Scientist: The target is prohead protease from Eubacteriales, possibly just one domain of it: MDIRKLLFKTLNIKPITNLTVDNKVYYLHIPNIPKEGQYVEYEILNEYGEDYGDGREILTTYRIQVDIFSYKAGDKFFELEKEIRKAMLSNGFIKENVFDAYEKETKLYHKAMRFNITL

The starting nanobody, numbered sequentially along its chain, is: QVQLQESGGGLVQPGSSLRLSCAASGFTFSKAPLHWVRQAPGKGPEWVSSIIGEISFINYATSVKGRFSISRDNPSKTLYLQMNSLRPEDSAVYYCAAWAKPLDSPTDSGPIYRGQGTQVTVSS

The predicted pose of the binder on its target:
């Protein structure tokens, strides 16, 4: 299963990319941290086989994290979270938890959004 | 309640085509990951194909790529598998499966559901 391609196609849409500083989403890390605005990174945290109640493992569960980094925790920051959640849920991802933080050294607000999908 | 019902199987000769259907209800059909899985006598289950999410992201097992085509009709909540150039090794019970949250469930997640299957036998 090509989970990286599924993630890219899910996240690389105008409602999401228009809210980012360079109109892109990044796998793992952004090469150059922008000096303003916000950006999105995504990653696969782990993968494992899934028990289907008959003891057979023919599908794989992928745990996903999507990160928003922003210099402002304003309307655009929350709208980006909303659009990411909407897109992920529309393609069968199940939401898990969300973590908010402020990264003092970079002065960035950080929202880490976790999802899973079994494919 | 989630329901899946396969149909369209049969006994055919090698090289023939069949189209399988799966009528679905009880979940949000357009969003759920939908799969075809098959099981031949004396073998474990084998994943065949999937169609994922509202974007209709499609994948095939290497053994069927180029011969089988998955599709769906969201208004009728029906999943399809068009099987062309059938071979004896394609003989199996074919199941449709969904990873879906039931519409009447209080939980955010649900198990995988499958139907009772439809038999495909390819024999000369």
């Amino acid at each position: 299963m090509d989970i990286r391609k599924l993630l890219f196609k899910t996240l690389n849409i105008k409602p999401i990319t228009n809210l980012t500083v360079d109109n892109k989403v990044y796998y793992l890390h952004i090469p150059n941290i922008p000096k303003e605005g916000q950006y999105v990174e995504y990653e696969i945290l782990n993968e494992y086989g899934e028990d289907y109640g008959d003891g057979r493992e023919i599908l794989t569960t992928y745990r996903i994290q999507v990160d928003i980094f922003s210099y402002k925790a304003g309307d655009k920051f929350f709208e980006l979270e909303k659009e990411i959640r909407k897109a992920m849920l529309s393609n069968g991802f199940i939401k898990e938890n969300v973590f908010d933080a402020y990264e003092k050294e970079t002065k960035l607000y950080h929202k880490a959004m976790r999802f899973n999908i079994t494919l | 309640q989630v329901q899946l019902q396969e149909s369209g199987g049969g006994l055919v000769q090698p090289g023939s085509s069949l189209r399988l259907s799966c009528a679905a209800s009880g979940f949000t059909f357009s969003k759920a990951p939908l799969h075809w899985v098959r099981q031949a006598p004396g073998k474990g289950p084998e994943w065949v194909s999937s169609i994922i999410g509202e974007i209709s992201f499609i994948n095939y097992a290497t053994s069927v790529k180029g011969r089988f085509s998955i599709s769906r009709d969201n208004p009728s909540k029906t999943l399809y598998l068009q099987m062309n150039s059938l071979r004896p090794e394609d003989s199996a019970v074919y199941y449709c499966a969904a990873w879906a949250k039931p519409l009447d469930s209080p939980t955010d997640s649900g198990p995988i559901y499958r139907g009772q299957g439809t038999q495909v036998t390819v024999s000369s």

Colleague: All structures and binding effects here are computed predictions, not measurements.

Scientist: The binder's W99, in CDR3, lies against target E50, I94 and T118. Does W99F weaken or strengthen binding?

Colleague: It strengthens predicted binding and becomes the baseline. F99 keeps target I94 and T118 and trades E50 for I117, while binder I52 gains target M1. The smaller ring may sit better against these largely nonpolar strand residues.

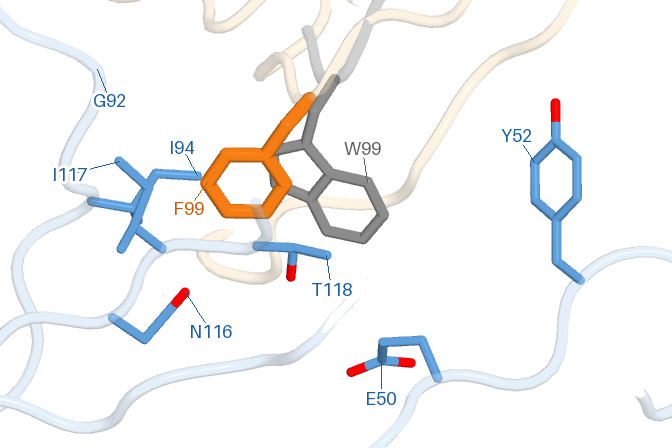
W99F, with the old side chain gray, the new one orange, and target residues including E50, I94, I117 and T118 blue. The close-ups each come from a single predicted structure, whose polar contacts are dashed; the text counts only contacts that most of the models share.

Scientist: Binder P106, also in CDR3, makes no lasting target contact. Is P106T likely to be harmful?

Colleague: No, it is predicted to be neutral, and the baseline stays. Threonine doesn't engage the target either, which probably explains the indifference.

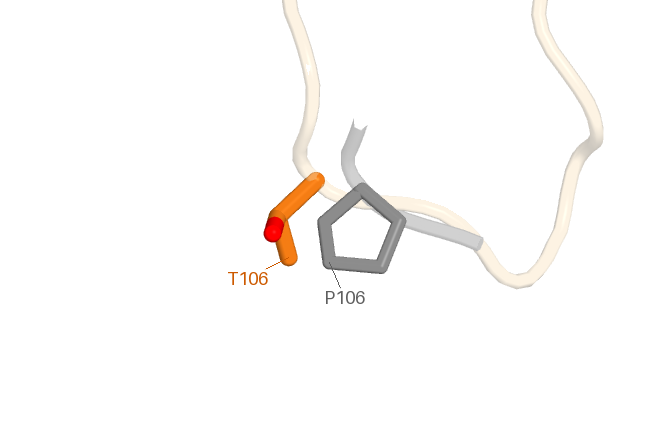
P106T, with no target residue near enough to draw.

Scientist: G53 in CDR2 only grazes target S90 and N91. Does G53L damage binding?

Colleague: It does; predicted binding suffers badly, and no reliable complex emerges. There may be no room for a side chain beside that target helix, or the loop may need glycine's backbone freedom.

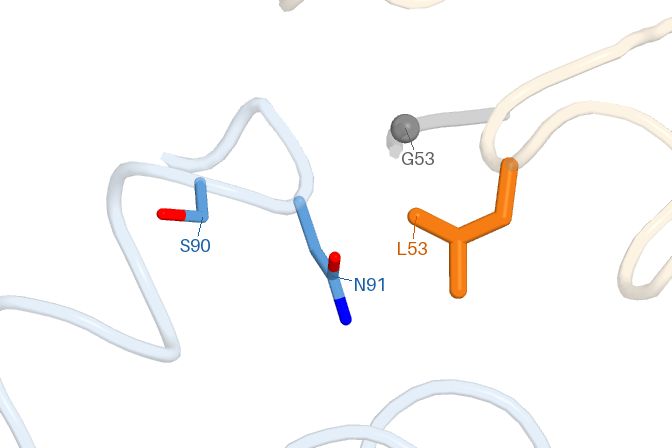
G53L beside target S90 and N91.

Scientist: I55 in CDR2 rests on target N91 and hydrogen-bonds to it through its own backbone. K101 in CDR3 has no steady partner. If I55V/K101R were built, would it beat the baseline?

Colleague: Probably not; it is predicted to fall short. V55 keeps both interactions and R101 reaches target I94, but binder P45 loses target R56. That could reflect a small shift in docking, though neither mutation can be singled out.

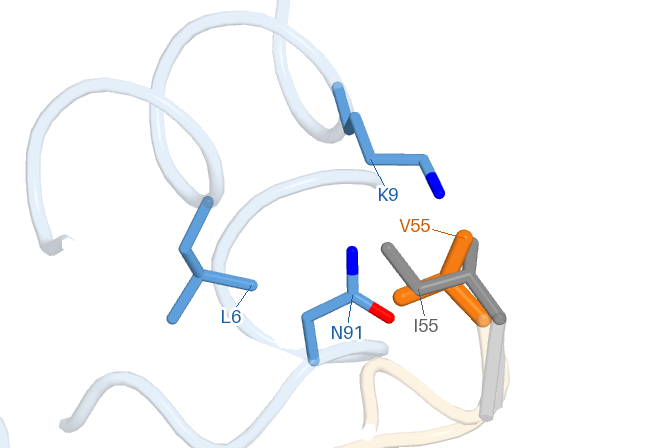
I55V near target L6, K9 and N91.

Scientist: I55T/F99A changes that same partner of target N91, along with the ring lying on target I94, I117 and T118. What's the binding verdict?

Colleague: Unfavorable: much weaker predicted binding, with no dependable placement. Alanine probably leaves the strand patch uncovered, although the more polar threonine may also contribute.

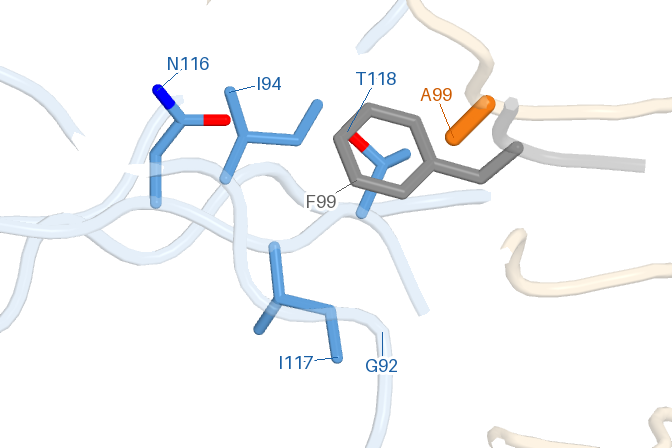
F99A facing target I94, I117 and T118.

Scientist: E54 in CDR2 touches target S90, and its backbone hydrogen-bonds to S90's backbone and to N91. Binder F99 covers the strand patch. Is E54R/F99T an improvement or a regression?

Colleague: A predicted regression. R54 preserves those interactions. T99 touches target T118 and hydrogen-bonds to its backbone, but gives up I94 and I117. The new bond may not repay the lost nonpolar packing, and the charge reversal at 54 could matter too.

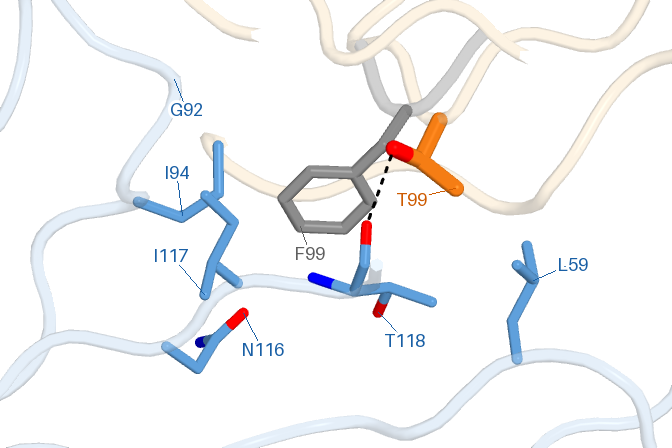
F99T near target I94, I117 and T118.

Scientist: In CDR2, G53 skims target S90 and N91, and N59 touches target M1. Does G53I/N59F weaken or strengthen binding?

Colleague: It greatly weakens predicted binding, leaving the binder's position uncertain. As with G53L, bulk at 53 is a plausible cause, but the phenylalanine's own effect is unknown.

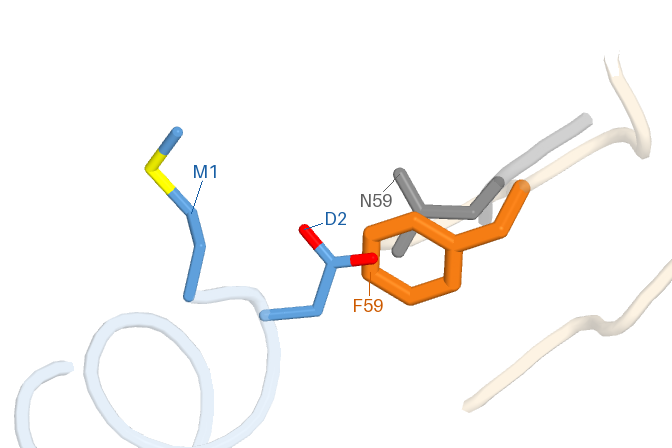
N59F beside target M1 and D2.

Scientist: F57 in CDR2 nestles against target M1 and the helix residues K5, L6 and K9. Is F57N likely to be harmful?

Colleague: Yes, it is predicted to be very harmful, and no convincing arrangement remains. A ring can cover leucine and the hydrocarbon stems of lysines, which small, polar asparagine probably cannot.

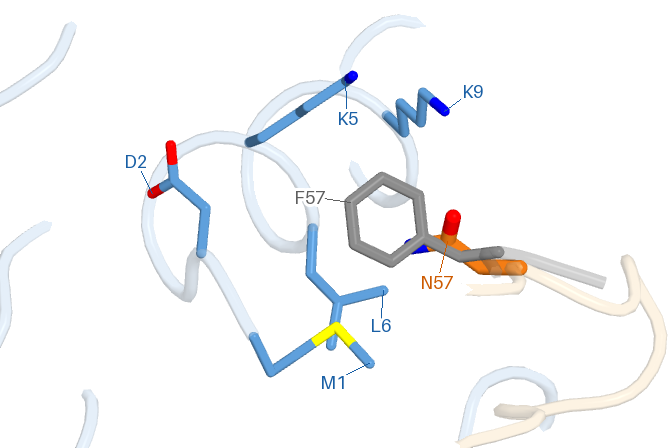
F57N among target M1, K5, L6 and K9.

Scientist: Binder E54 hydrogen-bonds to target S90 and N91 through its backbone. Assess whether E54H damages binding.

Colleague: It does; modelled binding suffers. H54 retains those bonds and the S90 packing, while binder H35 loses target L59. The local contacts don't explain the drop, but keeping backbone bonds evidently doesn't make the side chain interchangeable.

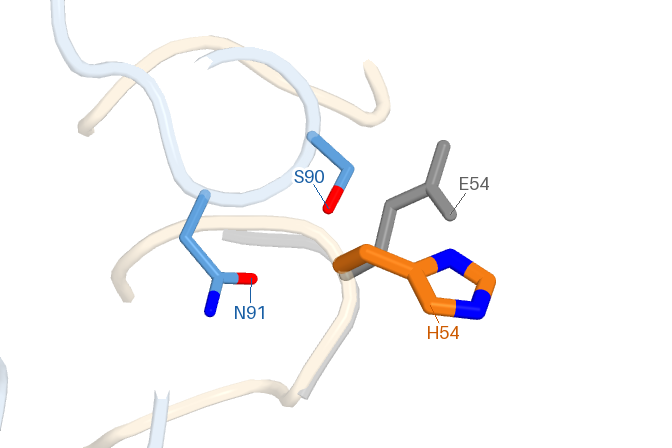
E54H beside target S90 and N91.

Scientist: P33 in CDR1 sits against target G92, I117 and L119, and binder I55 against target N91. Would a P33L/I55R variant beat the baseline?

Colleague: Probably not; it is expected to fall far short, with no trustworthy binding geometry. Leucine may spoil the close fit of compact, rigid proline, or arginine may be hard to accommodate at 55. Their effects can't be separated.

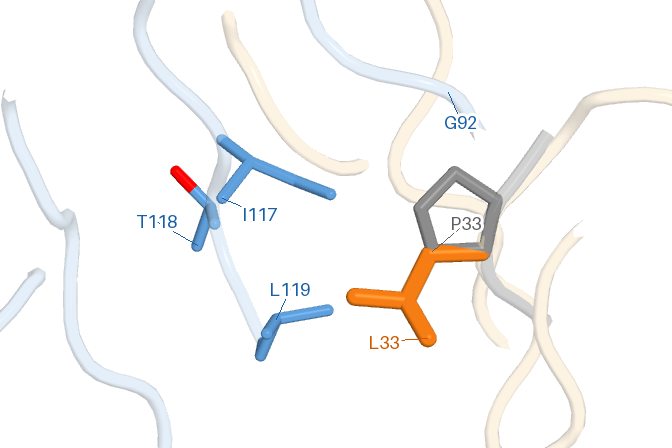
P33L laid onto the earlier design's pose, near target G92, I117 and L119.

Scientist: Binder F57 meets target M1, K5, L6 and K9, while I112 in CDR3 meets target Y52, L59 and T118. What's the verdict on F57W/I112V?

Colleague: Favorable: stronger predicted binding, so both mutations join the baseline. W57 keeps target K5, L6 and K9, V112 keeps only T118, and binder I55 gains target K9. Some contacts vanish, so the benefit may lie in a better fit, from either mutation or both.

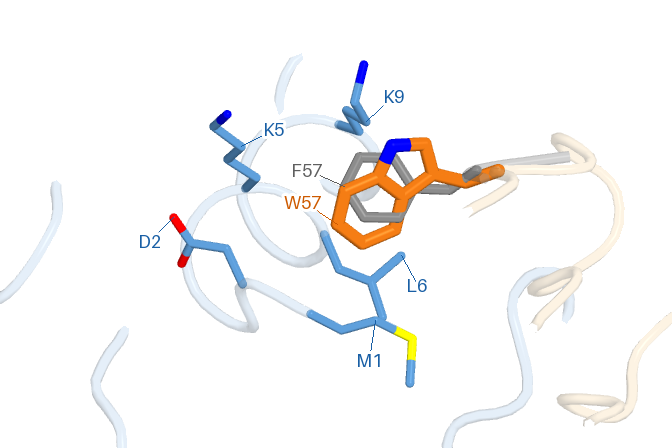
F57W against target K5, L6 and K9.

Scientist: S50 and N59 in CDR2 both touch target M1. Is S50I/N59V an improvement or a regression?

Colleague: A large predicted regression. I50 contacts target L119 instead, and V59 stays on M1. Binder V112 gains target L59, while binder I55 loses target K9. The contacts don't readily explain so large a loss, though the branched side chains may nudge CDR2 out of place.

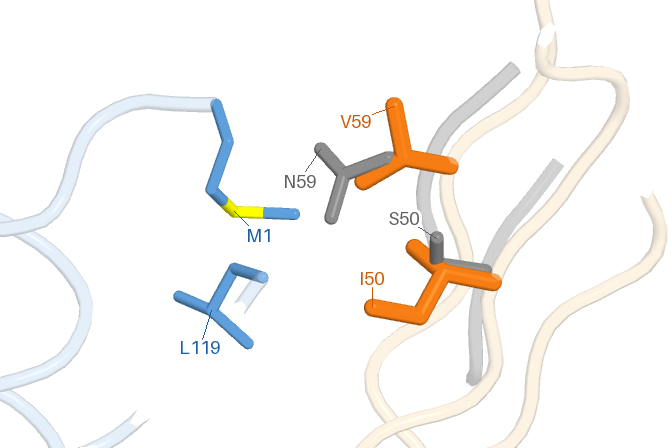
S50I/N59V near target M1 and L119.

Scientist: On this baseline, binder P106 still has no regular target partner. Does P106T weaken or strengthen binding here?

Colleague: Neither; predicted binding is steady, and proline stays. Threonine again finds no lasting contact, suggesting that this position lies outside the interface.

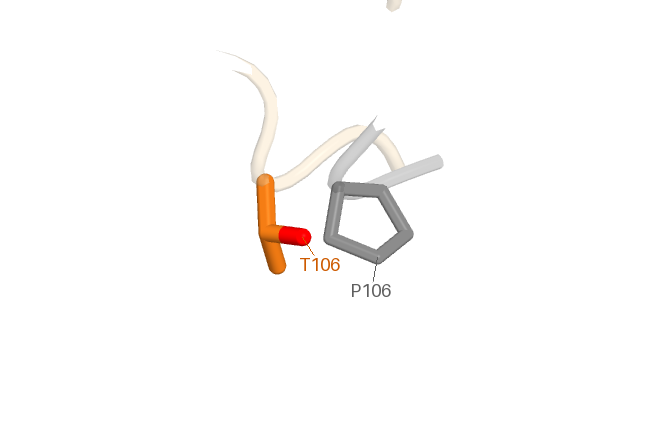
P106T, with no target residue within drawing range.

Scientist: Binder W57 covers target K5, L6 and K9, and F99 now covers target I94, N116, I117 and T118. Is W57A/F99L likely to be harmful?

Colleague: Yes, severe harm is predicted, and the binder can't be placed with confidence. Removing both rings probably strips packing from helix and strands together. The loss at 57 echoes F57N, so leucine at 99 can't be judged alone.

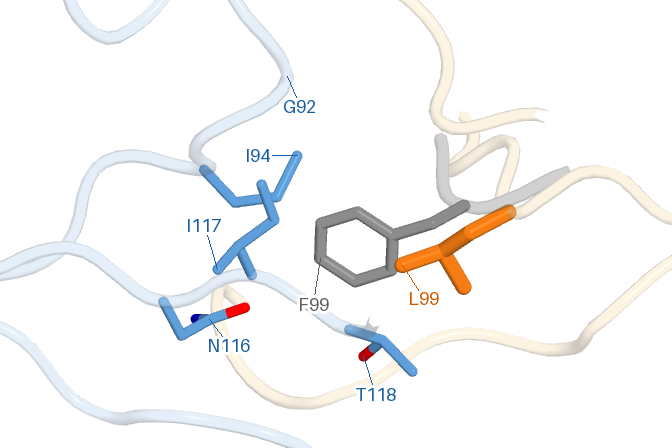
F99L facing target I94, N116, I117 and T118.

Scientist: Binder P33 fits against target G92, I117 and L119, and E54 bonds to target S90 and N91. Does P33N/E54H damage binding?

Colleague: It does; computed binding suffers greatly, with no clear docking arrangement. E54H alone costs less on the earlier baseline, which suggests that polar asparagine adds a penalty on this nonpolar patch.

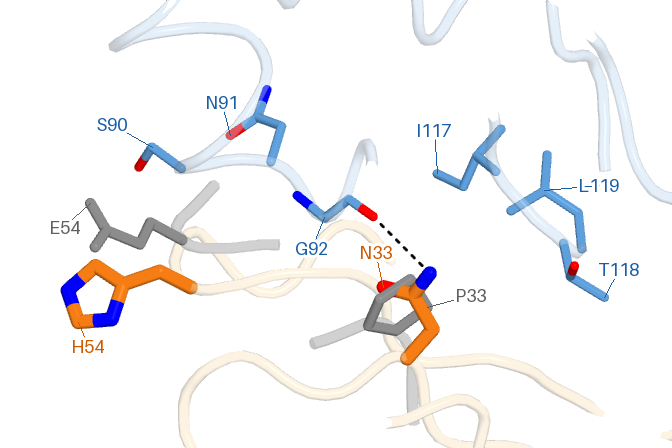
P33N/E54H near target S90, N91, G92, I117 and L119.

Scientist: Binder W57 lies on target K5, L6 and K9, while P111 in CDR3 has no persistent contact. If built, would W57F/P111S beat the baseline?

Colleague: Most likely, yes; predicted binding improves, and both mutations are kept. F57 holds the same helix residues, and S111 has no steady partner. Binder V112 gains target L59, while F99 loses target N116. Serine may let CDR3 settle differently, but its effect isn't isolated. With phenylalanine restored, tryptophan appears unnecessary for the overall gain.

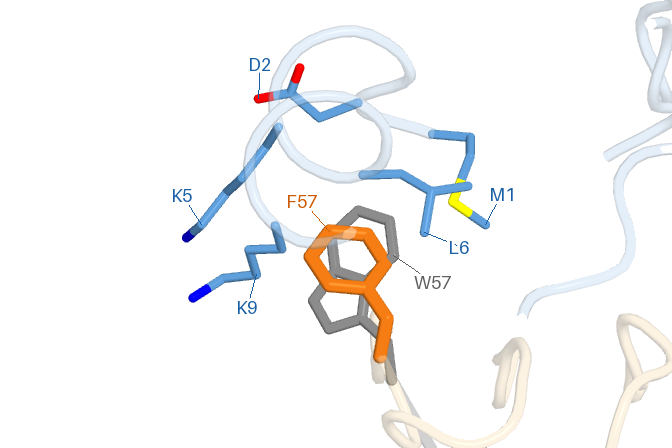
W57F against target K5, L6 and K9.

Scientist: Which design is best overall?

Colleague: That last variant, which differs from the start by W99F/P111S/I112V. It is predicted to bind far better than the start, although confidence in its interface is only moderate. Its sequence is: QVQLQESGGGLVQPGSSLRLSCAASGFTFSKAPLHWVRQAPGKGPEWVSSIIGEISFINYATSVKGRFSISRDNPSKTLYLQMNSLRPEDSAVYYCAAFAKPLDSPTDSGSVYRGQGTQVTVSS

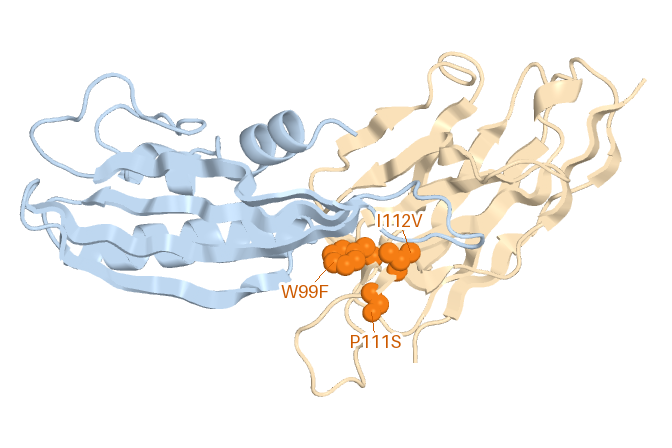
The whole final complex, with the target pale blue, the binder pale orange, and the side chains changed by W99F/P111S/I112V as orange spheres.

Scientist: What does this target want from a binder?

Colleague: The predictions favor an aromatic ring at binder position 57, over target K5, L6 and K9, and phenylalanine rather than tryptophan at 99, over target I94, I117 and T118. They favor keeping compact P33 against target G92, I117 and L119, and the CDR2 stretch G53, E54 and I55, whose backbone bonds to target S90 and N91.

Nonpolar support comes from binder I52 on target L6 and L119, and from framework V37 and P45 on target I58, though no variant changes them. Valine at 112, against target L59 and T118, and serine at 111 each appear in a favored pair, without individual credit.

The predictions argue against bulk at 53, histidine at 54 and a small polar residue at 57. Every pair that removes the ring at 99 or replaces P33 or I55 also fares worse, as does S50I/N59V, so an extra hydrogen bond or a greasier side chain is not enough to expect tighter binding.